Designing a nanobody against a Streptomyces ATPase domain protein

The surface this nanobody covers is mostly one face of a helix, where leucines and a valine lie beside serine, glutamate and arginine, together with a neighbouring strand. It belongs to the target, a histidine kinase/HSP90-like ATPase domain-containing protein from Streptomyces.

Target sequence: MLLRTEFDAGGLPLLRSLVEEVGLRTGLAGAVRGALVQAVAEIAADAVEHGSGAGTVGIRSLDGALCCEVTEHGPGATAERSAGLGPRLAEALVTAPGAGGGRVRVHGTARGTSTTLSVPLPASATAPPATAPPAR

Starting nanobody: QWQLVESGGGLVQAGGSLRLSCTASGYTASDRLVGWYRQTAGNEREWVASITSTGTINYADSVKGRFTISRDNAKNTVYLQMNSLKPEDTAVYYCATYLFDGDFHLSWGQGTPVTVSS

Here is the predicted structure of the unmutated complex.
Amino acid sequence: MLLRTEFDAGGLPLLRSLVEEVGLRTGLAGAVRGALVQAVAEIAADAVEHGSGAGTVGIRSLDGALCCEVTEHGPGATAERSAGLGPRLAEALVTAPGAGGGRVRVHGTARGTSTTLSVPLPASATAPPATAPPAR
Amino acid sequence: QWQLVESGGGLVQAGGSLRLSCTASGYTASDRLVGWYRQTAGNEREWVASITSTGTINYADSVKGRFTISRDNAKNTVYLQMNSLKPEDTAVYYCATYLFDGDFHLSWGQGTPVTVSS
């Protein structure tokens, strides 16, 4: 797990910044990184506006891709959750030309909604660049 | 070893100002997102402000226009200038960063208490 963090409405700007930092450290090209940041932002904003108002983001590297999972707590894709466009907008962003050929999938349960998205990592990024502090 | 040390907290009257400092050792703060958080008794830590490795600055709505985050790379220090302080700003203030060592690890300072009297 590269990153795991909680978010709510007040923390959406922080979440965008964290996703951007992960994208930078894993070597995503600017267009791919921008698509990922905005896609996660749309899914998280959807969870805030049309879901429970809070959630968790997990990011990991798997099989040459950077995978983000946005989990919201509360009514899943059930009748109490109002329809939102976040996952559809996120899919449009990561599948656009120049965005690296990403994917988005939504999984709803009685306990919450999980949206996963992935973007390809560059071939040399399977081991993230060493940016460890110089004085260890 | 990695270390963050907060300073500058204290007691101040409402309407007053304080400047908090977060000094990093064991890494370069300008290469990372550094955030300020605050915590009142019985509550979870609340994000207040952040500055990214690229210099992007964001604030929580409750502090916009009153707090300013800045960075002095020569001193490896991030500041939080807190103006127009309110009793609601009373909290222990923490700085935090995500350190990358194969995974992103959240690292906290010790905290510096701020009390704003009415």

All structures and outcomes here are computed predictions, with no binding measured. Residues are numbered sequentially along each chain, without an antibody numbering scheme. Each design makes one substitution in the template, meaning the best binder so far.

Problem. The binder's Phe104, in CDR3, rests against target Glu21, Val22 and Arg25 and forms a backbone hydrogen bond with Leu2. Is predicted binding diminished with tryptophan in place of Phe104?

Solution. Yes, predicted binding is diminished. No reliable pose emerges, so the new contacts are unknown, but the double ring may be too large for this site.

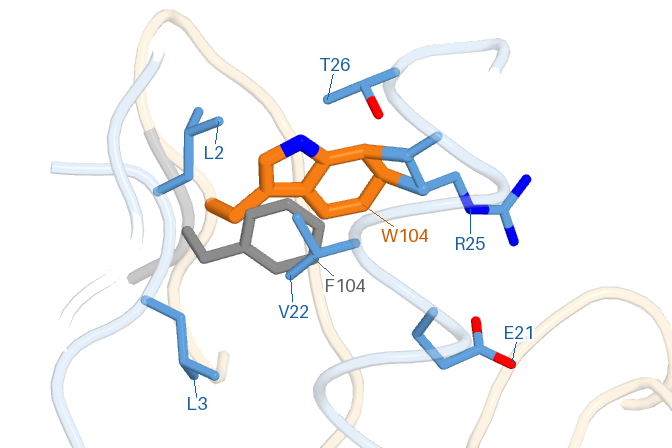
Tryptophan (orange) in place of Phe104 (gray), with target Leu2, Leu3, Glu21, Val22, Arg25 and Thr26 in blue. Each close-up shows one of several predicted models, with close polar atoms joined by dashes; the discussion ignores those that don't recur across predictions.

Problem. Tyr98, also in CDR3, lies against target Leu3 and Leu18. Would you expect tryptophan in place of Tyr98 to destabilise the complex?

Solution. No, the complex is likely stabilised, and Trp98 enters the template. It meets the same leucines, and its broader ring probably covers this hydrophobic patch between strand and helix more fully.

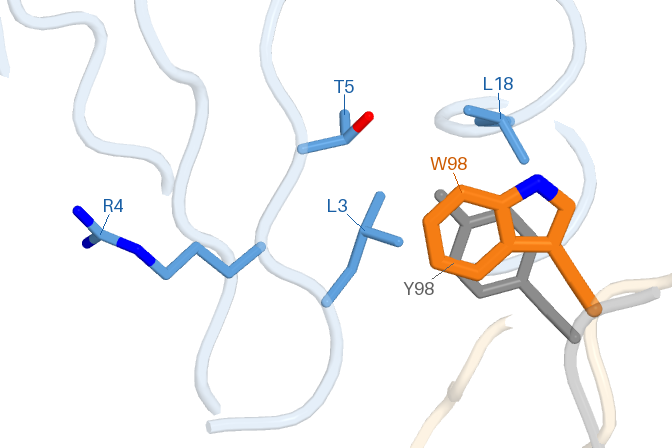
Tryptophan in place of Tyr98, with target Leu3, Arg4, Thr5 and Leu18.

Problem. The binder's Phe104 now also presses against target Leu2 and Leu3. True or false: tyrosine in place of Phe104 would boost predicted affinity.

Solution. False; predicted affinity drops steeply, and the binder cannot be placed with confidence. As with tryptophan, the site may have no room for anything larger or more polar than phenylalanine.

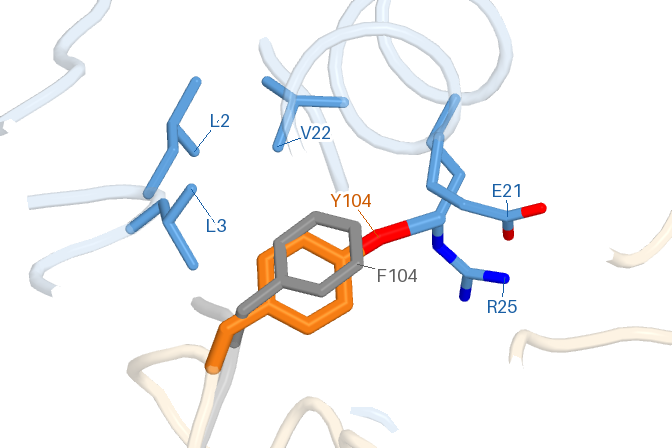
Tyrosine in place of Phe104, with target Leu2, Leu3, Glu21, Val22 and Arg25.

Problem. Asn58, in CDR2, contacts target Pro13 and hydrogen-bonds to Ser17. Is predicted binding diminished with serine in place of Asn58?

Solution. No; it is predicted to be enhanced, and Ser58 is carried forward. Serine only grazes those two residues, so the contacts do not explain the gain.

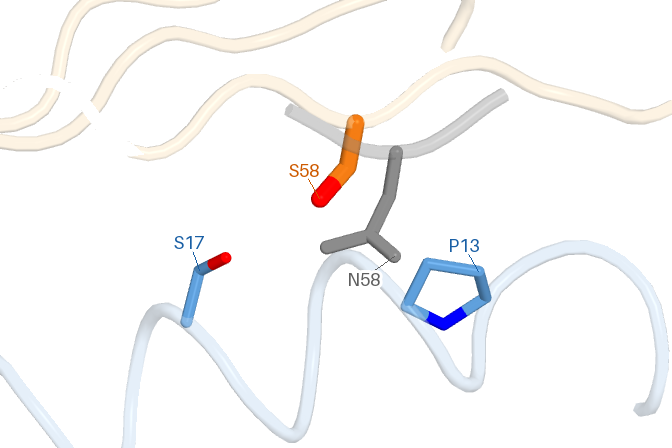
Serine in place of Asn58, with target Pro13 and Ser17.

Problem. Ser53, in CDR2, hydrogen-bonds to target Glu21 through both backbone and side chain. Would you expect isoleucine in place of Ser53 to destabilise the complex?

Solution. Yes, the complex is likely much less stable. Isoleucine leans on target Glu21 and Leu24, but both hydrogen bonds disappear, probably leaving the carboxylate short of polar partners.

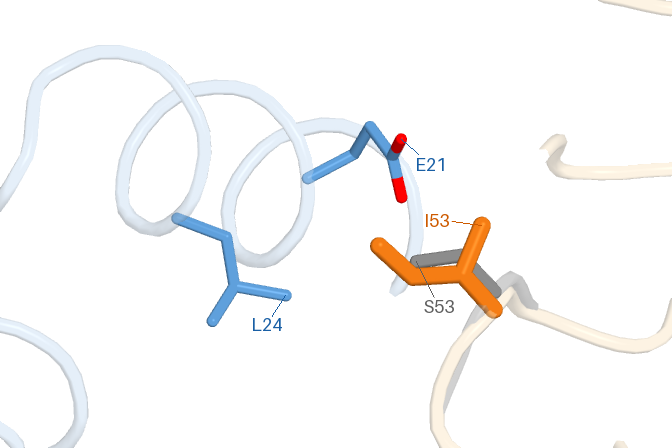
Isoleucine in place of Ser53, with target Glu21 and Leu24 and the old binder overlaid on the new pose.

Problem. Phe100, in CDR3, brushes target Leu2, Arg25 and Pro128. True or false: aspartate in place of Phe100 would boost predicted affinity.

Solution. False; predicted affinity falls sharply. Aspartate only skims target Arg25, Pro129, Thr131 and Ala132, and the binder's Asp103 loses its packing against target Leu2. No salt bridge forms with the arginine, and the ring may matter more than its light contacts suggest.

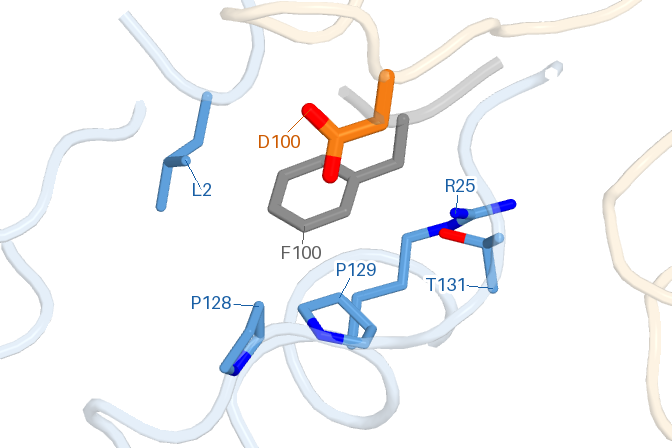
Aspartate in place of Phe100, with target Leu2, Arg25, Pro128, Pro129 and Thr131.

Problem. Ser50, in CDR2, just reaches target Leu14 and Ser17. Is predicted binding diminished with phenylalanine in place of Ser50?

Solution. Yes, predicted binding is greatly diminished, and the pose becomes uncertain. The space beside the helix may be too narrow for a ring.

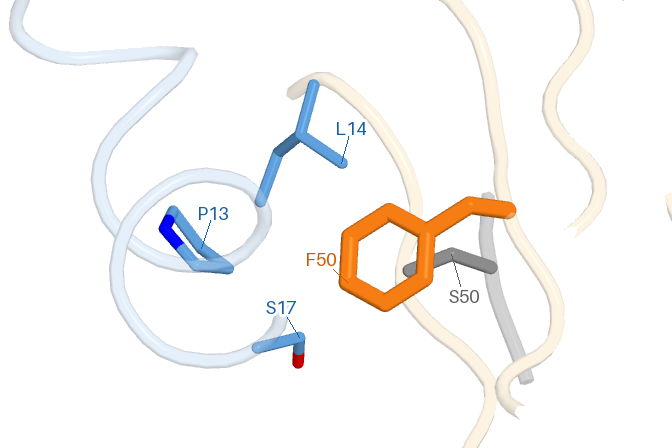
Phenylalanine in place of Ser50, with target Pro13, Leu14 and Ser17.

Problem. The template's Phe100 lightly contacts target Leu2, Arg25 and Pro128. Would you expect glutamate in place of Phe100 to destabilise the complex?

Solution. Yes, the complex is likely destabilised. Glutamate merely grazes target Arg25, while binder Asp103 and Phe104 lose their packing against target Leu2 and Glu21, respectively. The ring may help position these CDR3 neighbours.

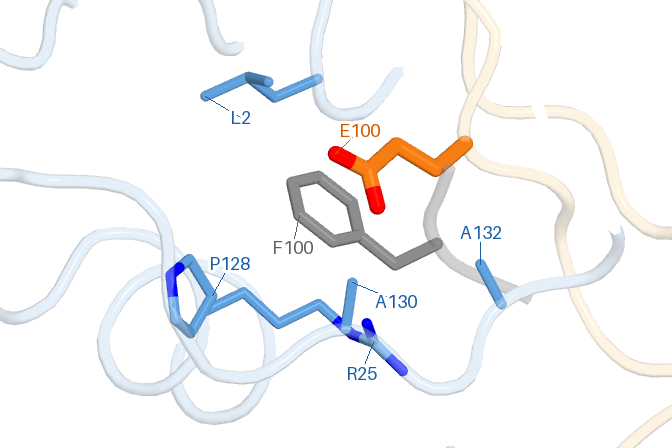
Glutamate in place of Phe100, with target Leu2, Arg25, Pro128, Ala130 and Ala132.

Problem. The binder's Trp98 covers target Leu3 and Leu18. True or false: isoleucine in place of Trp98 would boost predicted affinity.

Solution. False; predicted affinity goes far down. The binder shifts, and isoleucine meets target Glu21 instead. Binder Leu33 gains a backbone hydrogen bond to that glutamate, while binder Phe104 leaves it for target Thr26. Spanning the two leucines appears to take a broad ring as well as hydrophobicity.

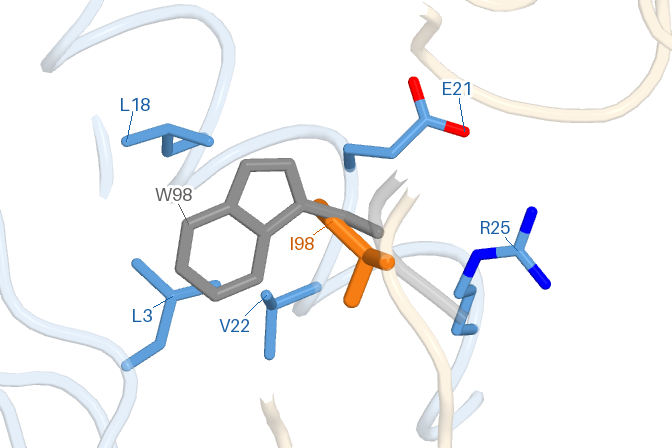
Isoleucine in place of Trp98, with target Leu3, Leu18 and Glu21 and the old binder overlaid on the new pose.

Problem. Asp103, in CDR3, sits against target Leu2. Is predicted binding diminished with valine in place of Asp103?

Solution. No, predicted binding is about the same, and the template keeps Asp103. Valine makes only glancing contact with target Met1 and Leu2, suggesting that neither charge nor close packing is essential here.

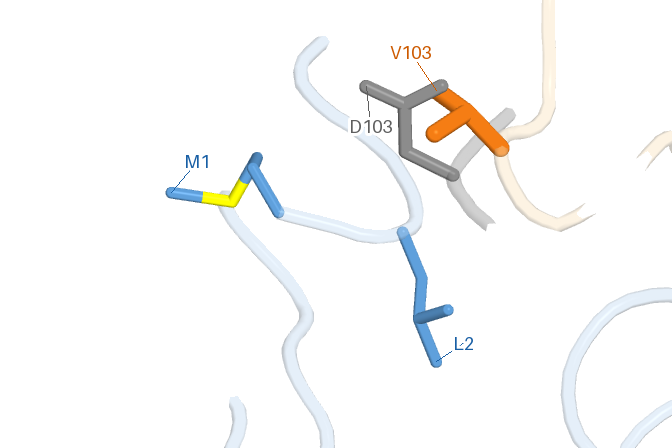
Valine in place of Asp103, with target Met1 and Leu2.

Problem. Would you expect serine in place of Asp103, again beside target Leu2, to destabilise the complex?

Solution. No, stability likely stays about the same, and the template is unchanged. Serine preserves the leucine contact, which apparently needs little bulk.

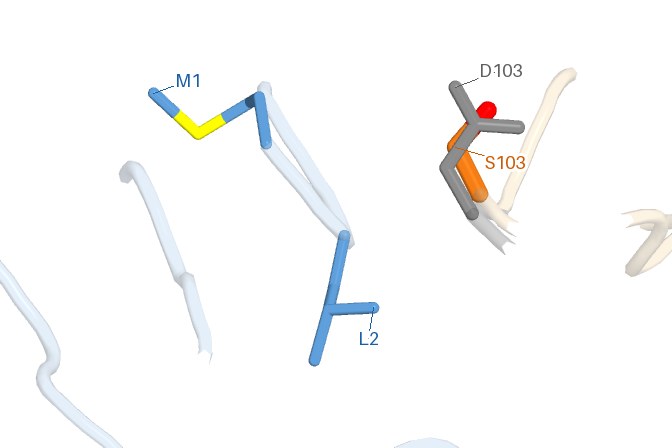
Serine in place of Asp103, with target Met1 and Leu2.

Problem. True or false: leucine in place of Asp103, at the same contact with target Leu2, would boost predicted affinity.

Solution. False; predicted affinity stays roughly level, so Asp103 remains. Leucine lies against both target Met1 and Leu2, but this chain end may be too exposed to reward extra packing.

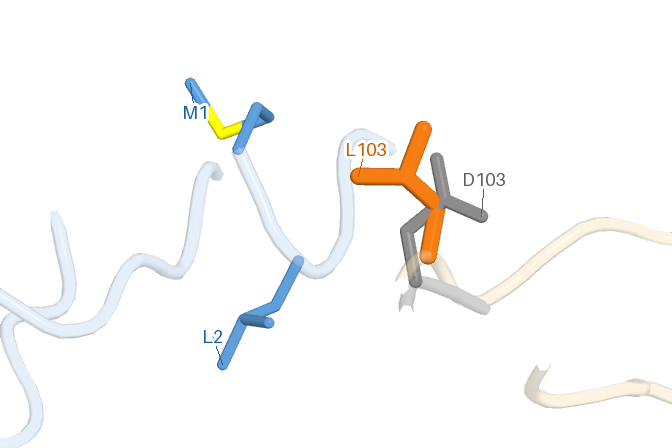
Leucine in place of Asp103, with target Met1 and Leu2.

Problem. The binder's Phe100 still skims target Leu2, Arg25 and Pro128. Is predicted binding diminished with glutamine in place of Phe100?

Solution. Yes, predicted binding is severely diminished. Glutamine scarcely reaches target Arg25. Binder Leu33 gains a backbone hydrogen bond to target Glu21, but binder Asp103 and Phe104 lose the same contacts as with glutamate. Since glutamine is neutral, the missing ring is a likelier common cause than added charge.

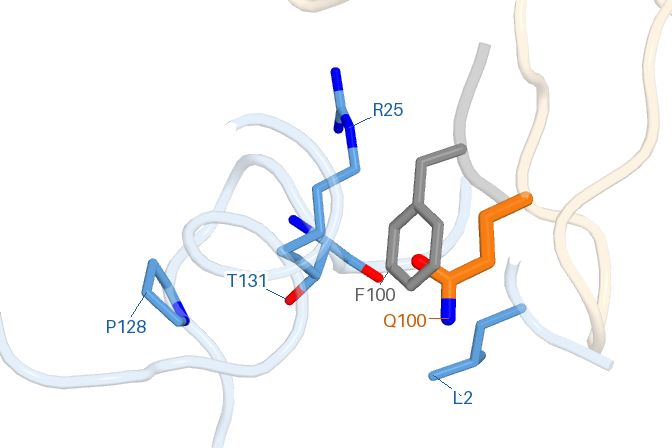
Glutamine in place of Phe100, with target Leu2, Arg25, Pro128 and Thr131.

Problem. Arg32, in CDR1, lies close to target Arg25. Would you expect asparagine in place of Arg32 to destabilise the complex?

Solution. No, the complex is likely stabilised, and Asn32 joins the template. It hydrogen-bonds to Thr131 in the target's proline-rich tail. The binder's framework Trp2 now meets target Pro134 and Ala135 and hydrogen-bonds to the Pro133 backbone. Both the tail contacts and relief of repulsion between the arginines may contribute.

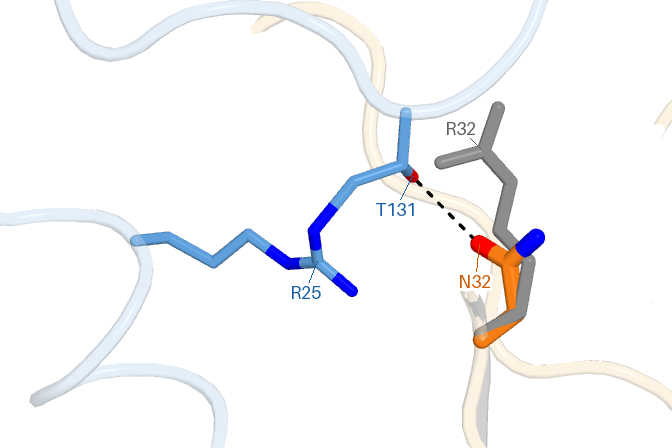
Asparagine in place of Arg32, with target Arg25 and Thr131.

Problem. The binder's Ser58 grazes target Pro13 and Ser17. True or false: methionine in place of Ser58 would boost predicted affinity.

Solution. False; predicted affinity goes down, so Ser58 stays. Methionine settles against target Pro13, but binder Phe104 loses its packing against target Leu3. As serine also outranks asparagine, a small residue here may let the binder seat better.

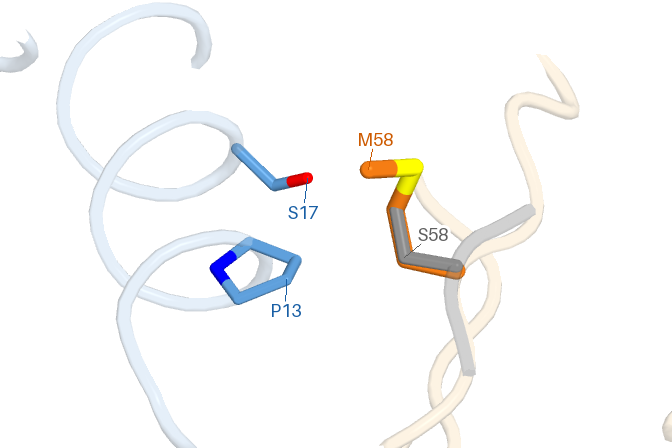
Methionine in place of Ser58, with target Pro13 and Ser17.

The best design combines Asn32, Ser58 and Trp98. It ranks far above the start and has a confidently predicted interface.

Final nanobody: QWQLVESGGGLVQAGGSLRLSCTASGYTASDNLVGWYRQTAGNEREWVASITSTGTISYADSVKGRFTISRDNAKNTVYLQMNSLKPEDTAVYYCATWLFDGDFHLSWGQGTPVTVSS

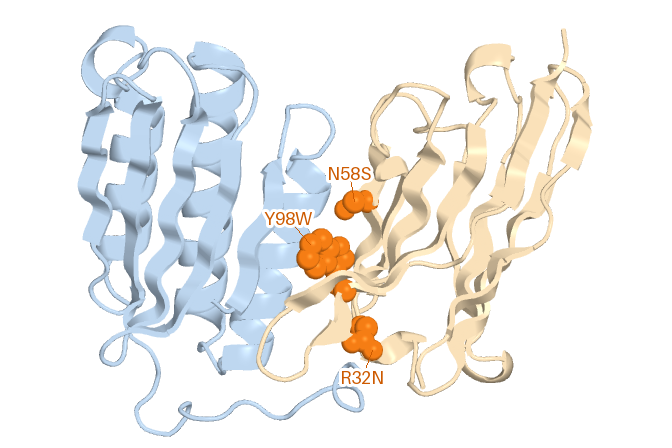
The final complex, with the target pale blue, the binder pale orange and side chains that differ from the start as orange spheres.

The predictions favor a binder with an aromatic CDR3: tryptophan at 98 across target Leu3 and Leu18, phenylalanine at 104 between strand and helix, and phenylalanine at 100 beside target Arg25 and the tail. Binder Leu33, Tyr37 and Trp47 also cover the helix, though no design tests them. Around this core, the predictions prefer modest polar side chains: serine at 53 to hydrogen-bond with target Glu21, serine at 50 and 58, and neutral asparagine at 32. Position 103 tolerates every residue tried. They disfavor arginine at 32, bulk at 50 or 58, loss of the hydrogen bonds at 53, removal of the ring at 98 or 100, and any enlargement of the one at 104.